# Mutations in a nanobody designed against an acyl dehydratase

Target, an acyl dehydratase from Actinomycetes: MTLDTQTYAVTRADLVAYAEASGDHNPIHQDEDVARSVGLPGVIAHGMYTMALAARAVATWFPGAEVVSLGCKFTSPVVVPAEGAVDVVVAGEVKSSEDGLTTVALTVTSAGQKVLGMPKAVVRADG

Starting nanobody (the binder), numbered sequentially: QVQLQESGGGLVQPGGSLRLSCAASGTFSSLIFMGWYRQAPGKERELVASILNESTTKYAESVEGRFTISRDNVKNTLYLQMNSLKPEDTAMYYCRDIEYDSWGQGTQVTVSS

This is the structural model for those sequences.
Amino acid sequence: MTLDTQTYAVTRADLVAYAEASGDHNPIHQDEDVARSVGLPGVIAHGMYTMALAARAVATWFPGAEVVSLGCKFTSPVVVPAEGAVDVVVAGEVKSSEDGLTTVALTVTSAGQKVLGMPKAVVRADG
Amino acid sequence: QVQLQESGGGLVQPGGSLRLSCAASGTFSSLIFMGWYRQAPGKERELVASILNESTTKYAESVEGRFTISRDNVKNTLYLQMNSLKPEDTAMYYCRDIEYDSWGQGTQVTVSS
Repeated sequence: MTLDTQTYAVTRADLVAYAEASGDHNPIHQDEDVARSVGLPGVIAHGMYTMALAARAVATWFPGAEVVSLGCKFTSPVVVPAEGAVDVVVAGEVKSSEDGLTTVALTVTSAGQKVLGMPKAVVRADG
Repeated sequence: QVQLQESGGGLVQPGGSLRLSCAASGTFSSLIFMGWYRQAPGKERELVASILNESTTKYAESVEGRFTISRDNVKNTLYLQMNSLKPEDTAMYYCRDIEYDSWGQGTQVTVSS
């Protein structure tokens, strides 16, 4: 079963807010010159912020359900432009549902590239 | 959290070669942005090379053409191949997960006749 695709616009201001909330002030997420000096094409979103967007999509598809697990590998950064936004697109497919547990295969992309590898969520839909 | 362990340092003559290894372990199984840094006595730690995924690399000007950064994502291991070594390459070399700001303990490279 294919779930409704979720699209999230991500801005530099979002990363500033996330840094304050999370305490992760690594300058590669805010300072273009620092990011480029270490070999990045620009400022990038925190990997954990991208996972949080995936979790938000799951919560949207399964309101009130418990997210039992959300696992992935980071594969590509989300590059966030100085002005405007970049999209993070979260697609989902239900792979199985048994014993009150639903397994969702996720696809998370930005600028046409996968940003999470093998992302999968398990939710307790009736719990 | 990622744990990093460097190896492969040692004493080598000018013009020689060494290959450094950095084994990565921890709760994140893929590390997309890694680098090698070095610190010579009396100097600040500097970026030597970085790699984004498997293909996008950056090198310090002083090592370009002599050093090669690479990675094996199956083994979660980062490498630095160092050729044509010079006395100025003498430093403690550190592996870093640049996004999560994790560092190894370092491995000493000494280039001396």

All structures and binding effects described here were computed rather than observed in experiments.

## Glu99 to Lys

Binder Glu99, in CDR3, lay against target Ile28 and His29 and hydrogen-bonded to the Gly47 backbone, while its own backbone bonded to target Asn26. The predicted interaction suffered greatly with Lys. No reliable pose emerged, but a positive amine would probably be a poor substitute for a carboxylate accepting a backbone hydrogen bond.

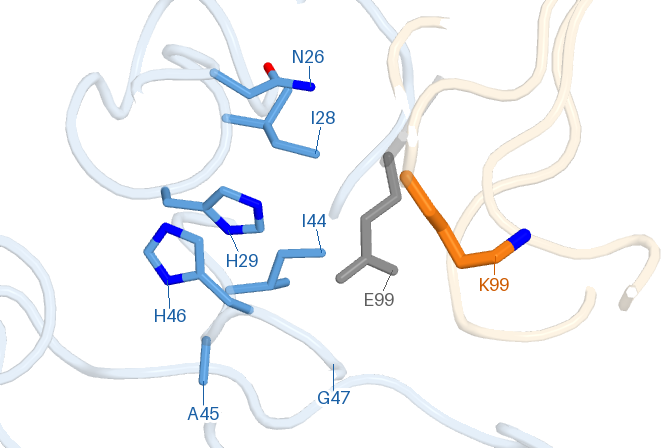
Glu99 to Lys, overlaid on the parent pose near target Asn26, Ile28, His29 and Gly47, with the old side chain gray, the new one orange and target residues blue. Throughout, dashed lines are the polar contacts of just the one model drawn; the description keeps to bonds found in a majority of the models.

## Leu52 to Ile and Ile98 to Met

Binder Leu52 (CDR2) touched target Leu40 and Pro77, and the backbone of binder Ile98 (CDR3) bonded to target Asn26. When both were mutated, predicted binding went down. These contacts persisted, and Met98 reached target Val38 while binder Lys58 lost it. The contacts did not explain the decline or implicate either mutation.

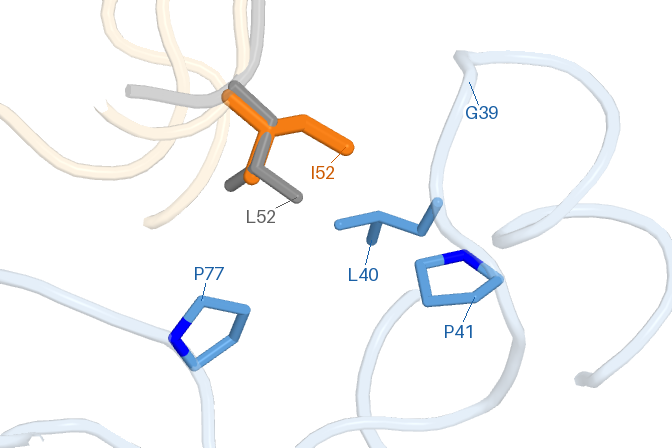
Leu52 to Ile, with target Leu40 and Pro77.

## Phe33 to Met and Leu52 to Tyr

Binder Phe33 (CDR1) covered target Val38, Gly39 and Leu40, and binder Leu52 rested on target Leu40 and Pro77. The pair of mutations was predicted to be unfavorable. Tyr52 kept the leucine's partners, but Met33 lost Gly39. Binder Lys58 traded Val38 for hydrogen bonds to the target backbone at Arg36 and Ser37, and binder Ile32 left target Thr75, suggesting that one or both mutations shifted the fit.

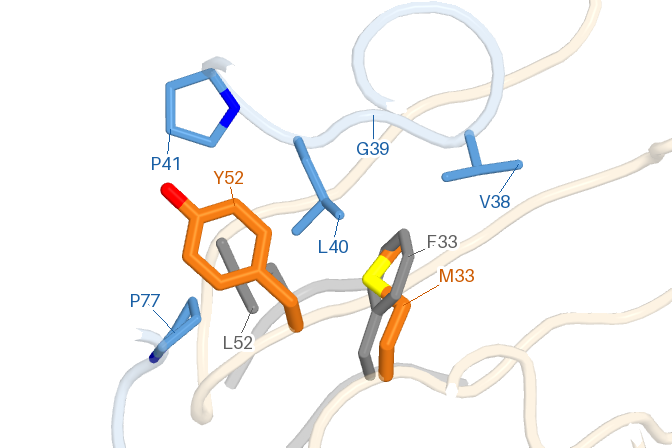
Phe33 to Met and Leu52 to Tyr, with target Val38, Leu40 and Pro77.

## Ile32 to Phe

Binder Ile32 (CDR1) lay along the target loop from Phe74 to Pro77. With Phe, predicted binding improved, and this variant became the parent sequence. The ring met the same residues and may have covered them more fully, although binder Glu99 stopped touching target Ile28 and His29.

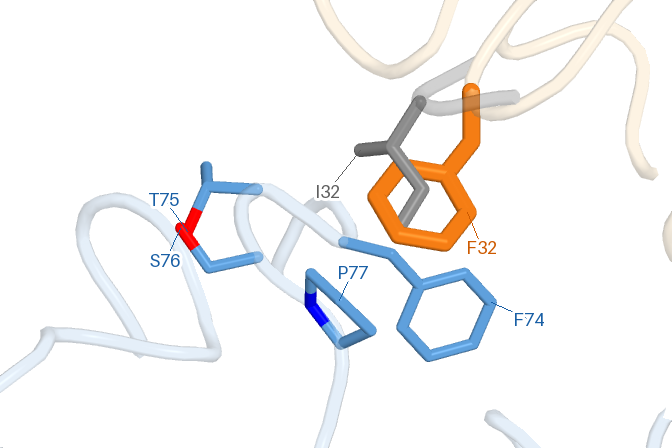
Ile32 to Phe, with target Phe74 through Pro77.

## Ser30 to Phe

Binder Ser30 (CDR1) had no consistent target contact in this parent sequence. The modelled interaction was essentially unaffected by Phe, and Ser was kept. The ring reached target Lys73 and Phe74, and binder Ile98 gained target Ile28, but the extra packing apparently added little.

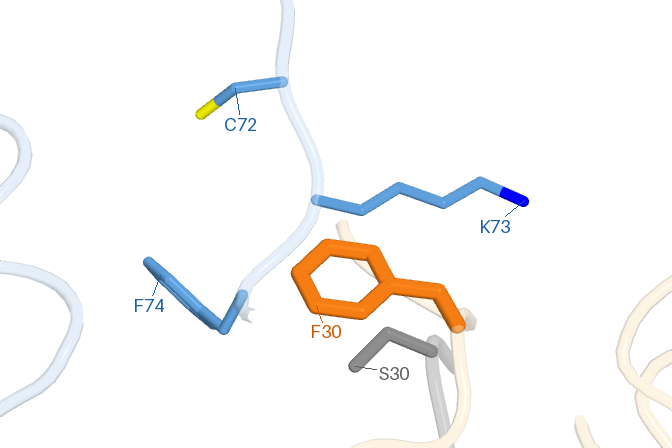
Ser30 to Phe, with target Lys73 and Phe74.

## Asp101 to Gly

Binder Asp101 (CDR3) only grazed target Asn26. When it was replaced by Gly, predicted binding stayed about level, and the mutation was not retained. Gly101 was equally peripheral, while binder Phe28 gained contact with target Met48. The carboxylate therefore seemed to contribute little.

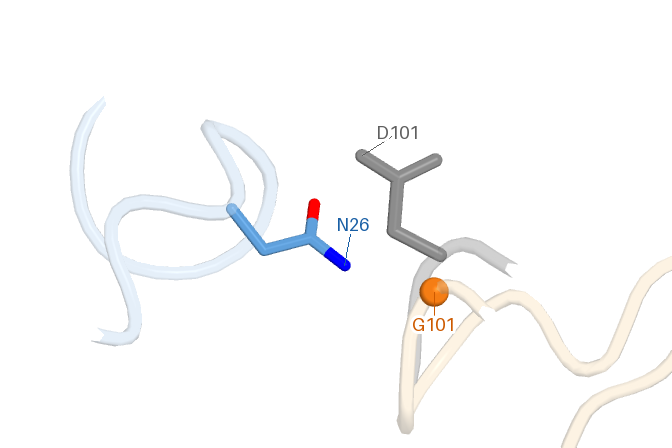
Asp101 to Gly, with target Asn26.

## Arg96 to Tyr and Asp101 to Tyr

Binder Arg96 and Asp101, both in CDR3, made only marginal contact with target Asn26. The double mutation was predicted to be strongly unfavorable. Tyr96 remained marginal, whereas Tyr101 hydrogen-bonded to target Asp24 and His29 and pressed against Asp24 and Asn26. These gains did not account for the result; added bulk or the loss of Arg96 may have disturbed CDR3.

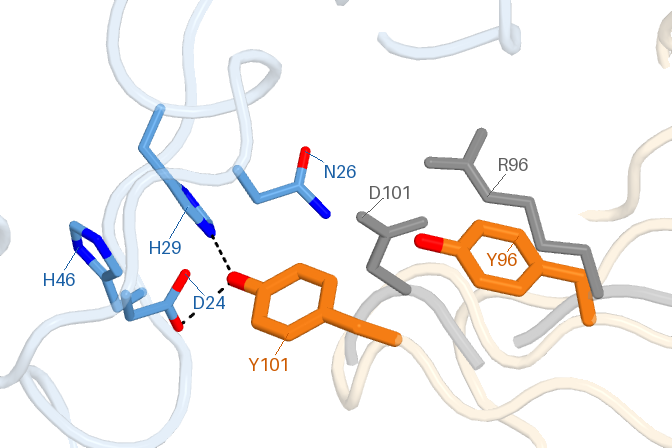
Arg96 to Tyr and Asp101 to Tyr, with target Asp24, Asn26 and His29.

## Phe33 to Tyr

Binder Phe33 sat against target Val38 and Leu40. With Tyr, predicted binding weakened sharply. The ring left Val38 and touched target Leu40, Ile44 and Pro77, and binder Ile98 gained target Ile28. The added hydroxyl probably suited these nonpolar surroundings poorly, since burying a polar group without a partner is costly.

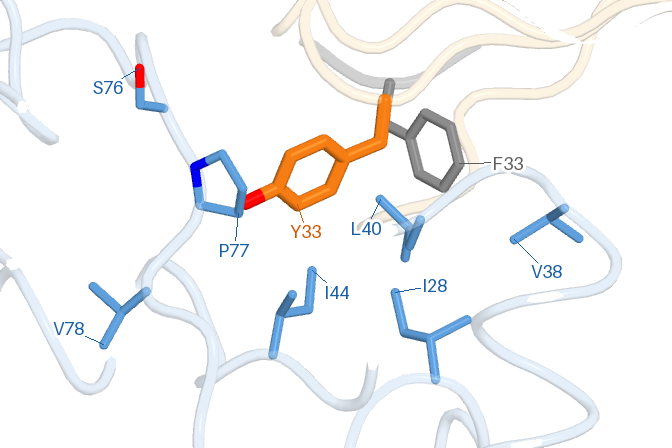
Phe33 to Tyr, with target Val38, Leu40, Ile44 and Pro77.

## Ser50 to Arg

Binder Ser50 (CDR2) hydrogen-bonded to the backbone of target Val38, in a helix. The computed interaction suffered severely with Arg. The variant could not be placed with confidence, perhaps because a long, charged side chain did not fit where a small hydroxyl had approached the target backbone.

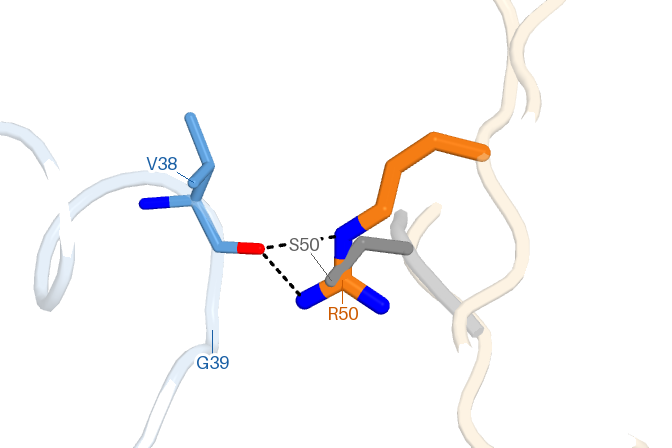
Ser50 to Arg, with target Val38 and Gly39.

## Leu52 to Lys

Binder Leu52 made nonpolar contacts with the target loop residues Leu40 and Pro77. When Lys replaced it, predicted binding fell steeply. No dependable pose was obtained, but neither target side chain could have offset a charge, which was a likely cause.

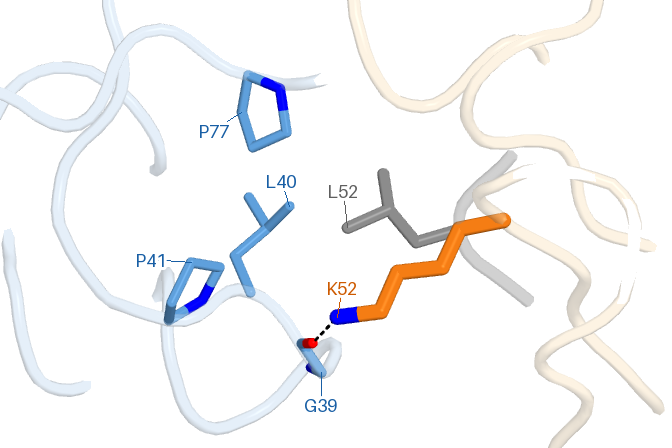
Leu52 to Lys, with target Leu40 and Pro77.

## Phe32 to Leu and Thr56 to Arg

Binder Phe32 lined target Phe74 through Pro77, while binder Thr56 (CDR2) had no stable contact. The combination was predicted to be favorable and became the parent sequence. Leu32 kept the same partners, and Arg56 hydrogen-bonded to the target Gly39 backbone and lay against Pro41. Binder Glu99 also regained target Ile28 and His29. The reach of Arg, the smaller size of Leu or both may have helped, as neither was tested alone.

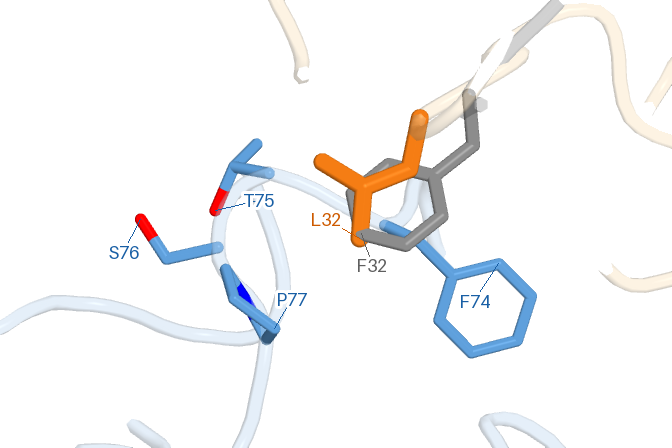
Phe32 to Leu, with target Phe74 through Pro77.

## Ser29 to Ala

Binder Ser29 (CDR1) had no lasting contact with the target. With Ala, predicted binding held roughly steady, and Ser was kept. Ala29 merely brushed target Cys72 and Phe74, consistent with a position at the rim of the interface.

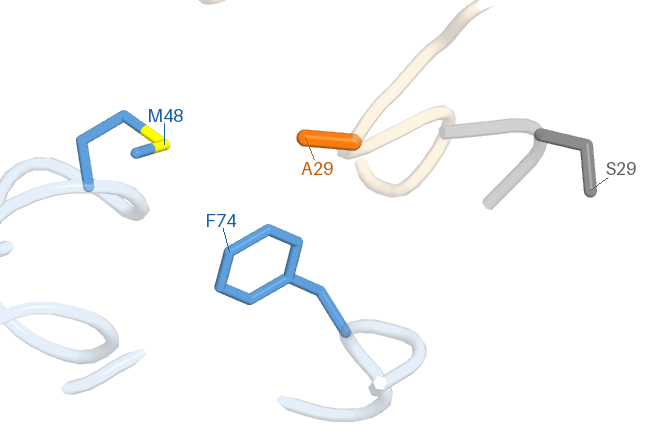
Ser29 to Ala near target Met48 and Phe74, with the parent binder overlaid on the new pose.

## Phe33 to Leu and Leu52 to Trp

Binder Phe33 touched target Val38, Gly39 and Leu40, and binder Leu52 touched target Leu40 and Pro77. The predicted interaction suffered heavily in this variant. Leu33 lost Gly39, and Trp52 spread onto target Thr75 and Ser76, which binder Leu32 no longer reached. Binder Glu99 lost its bond to target Gly47, although binder Lys58 gained one to the target Arg36 backbone. The large indole may have crowded out its neighbor, but an effect of Leu33 could not be excluded.

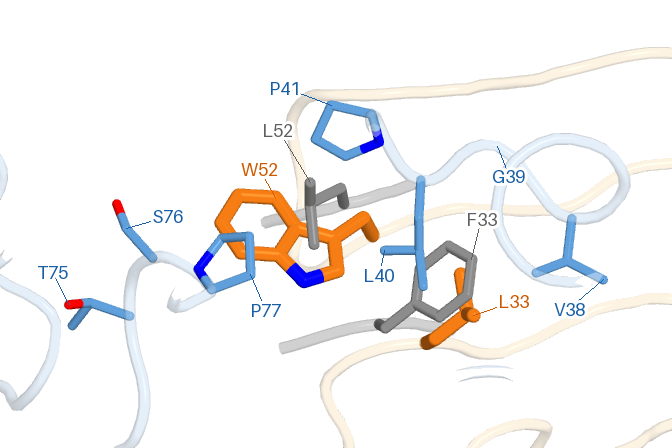
Phe33 to Leu and Leu52 to Trp, with target Val38 through Pro41 and Thr75 through Pro77.

## Ser30 to Phe alongside Leu32 and Arg56

In this parent sequence, binder Ser30 touched target Lys73 and Phe74 and hydrogen-bonded to the Phe74 backbone. When Phe was introduced, predicted binding stayed about the same, and Ser was again kept. Phe30 retained only the packing on Phe74, while binder Tyr100 gained hydrogen bonds to the target backbone at Gly47 and Met48. The gains and losses may have balanced.

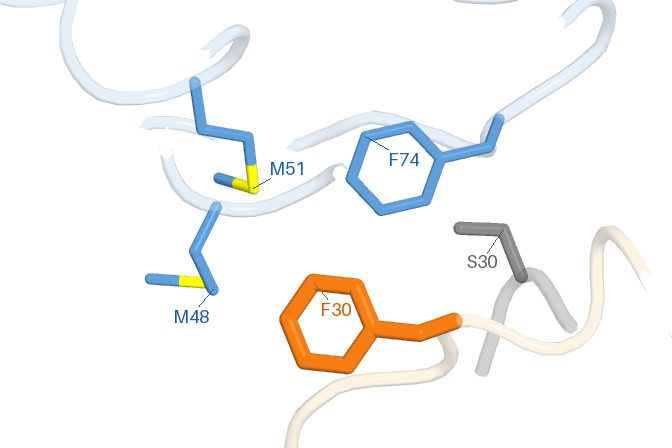
Ser30 to Phe near target Met48, Met51 and Phe74, with the parent binder overlaid on the new pose.

## Ser30 to Asp and Ser50 to Asp

Binder Ser30 and Ser50 hydrogen-bonded to the target backbone at Phe74 and Val38, respectively. The two mutations together were predicted to be highly unfavorable, and no trustworthy pose resulted. Unlike Ser, a charged Asp cannot donate a hydrogen bond to a backbone carbonyl. The tolerance of position 30 for Phe pointed tentatively to position 50, though neither Asp was tested separately.

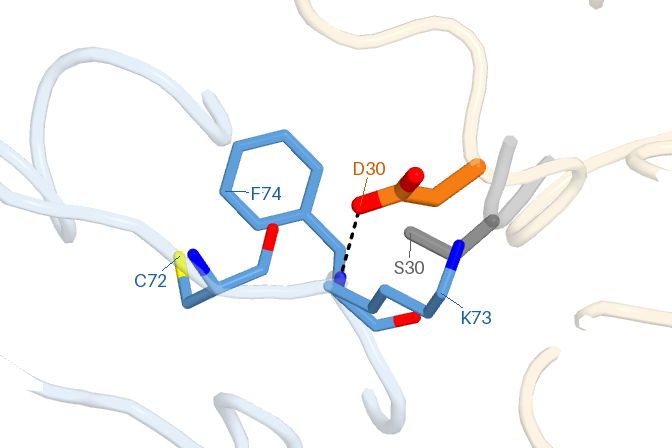
Ser30 to Asp, with target Cys72, Lys73 and Phe74.

## Glu99 to Phe

Binder Glu99 contacted target Ile28 and His29 and formed hydrogen bonds with Asn26 and Gly47. With Phe, predicted binding weakened greatly. The ring settled against target Ile44, Gly47 and Phe74, and both hydrogen bonds disappeared. Together with the Lys variant, this suggested that the site needed a side chain able to accept a hydrogen bond.

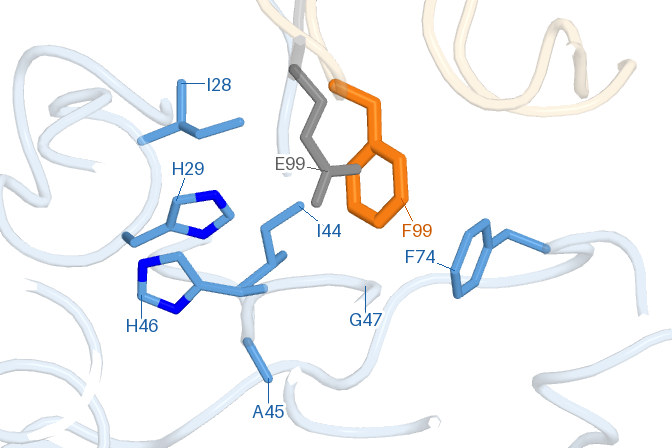
Glu99 to Phe, with target Ile28, His29, Ile44, Gly47 and Phe74.

## Phe33 to Ile

Binder Phe33 spanned target Val38, Gly39 and Leu40. The predicted interaction benefited from Ile, and the mutation was retained. Ile33 touched only Leu40, so added contact did not explain the gain; a compact, branched side chain may have fitted more easily. The earlier Met and Leu variants were not clean comparisons, because both also altered position 52.

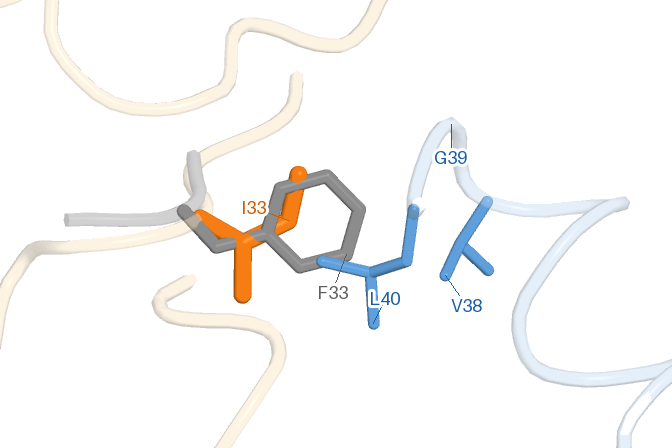
Phe33 to Ile, with target Val38, Gly39 and Leu40.

## The resulting design and the target's preferences

The best design carried Ile32 to Leu, Phe33 to Ile and Thr56 to Arg. Its interface was modelled with confidence, and it was predicted to bind far better than the starting nanobody.

Final sequence: QVQLQESGGGLVQPGGSLRLSCAASGTFSSLLIMGWYRQAPGKERELVASILNESRTKYAESVEGRFTISRDNVKNTLYLQMNSLKPEDTAMYYCRDIEYDSWGQGTQVTVSS

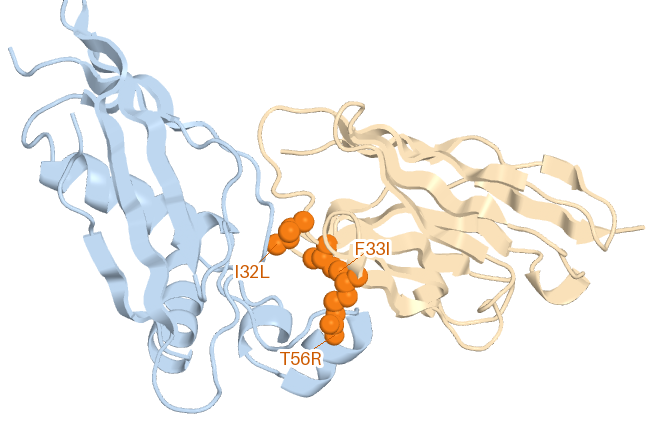
The final complex, with the target pale blue, the binder pale orange and side chains that differ from the start as orange spheres.

The predictions favored a nonpolar core of moderately sized binder side chains: Leu32 along target Phe74 through Pro77, Ile33 on target Leu40, and Leu52 against target Leu40 and Pro77. Around it, they favored hydrogen bonds to the target backbone, from binder Ser50 to Val38, Asn53 to Thr75, Arg56 to Gly39 and Glu99 to Gly47. The backbone of binder Ile98 and Glu99 also bonded to target Asn26.

The predictions argued against Lys or Phe at binder position 99, a long, charged side chain at 50, Lys at 52 and Tyr at 33. Aromatic residues at 52, Tyr at both 96 and 101, and Asp at both 30 and 50 also fared poorly, though only in double mutations. Ala29, Phe30 and Gly101 were tolerated without predicted benefit. Overall, the predictions favored a close nonpolar fit and preserved backbone hydrogen bonds over simply adding contacts.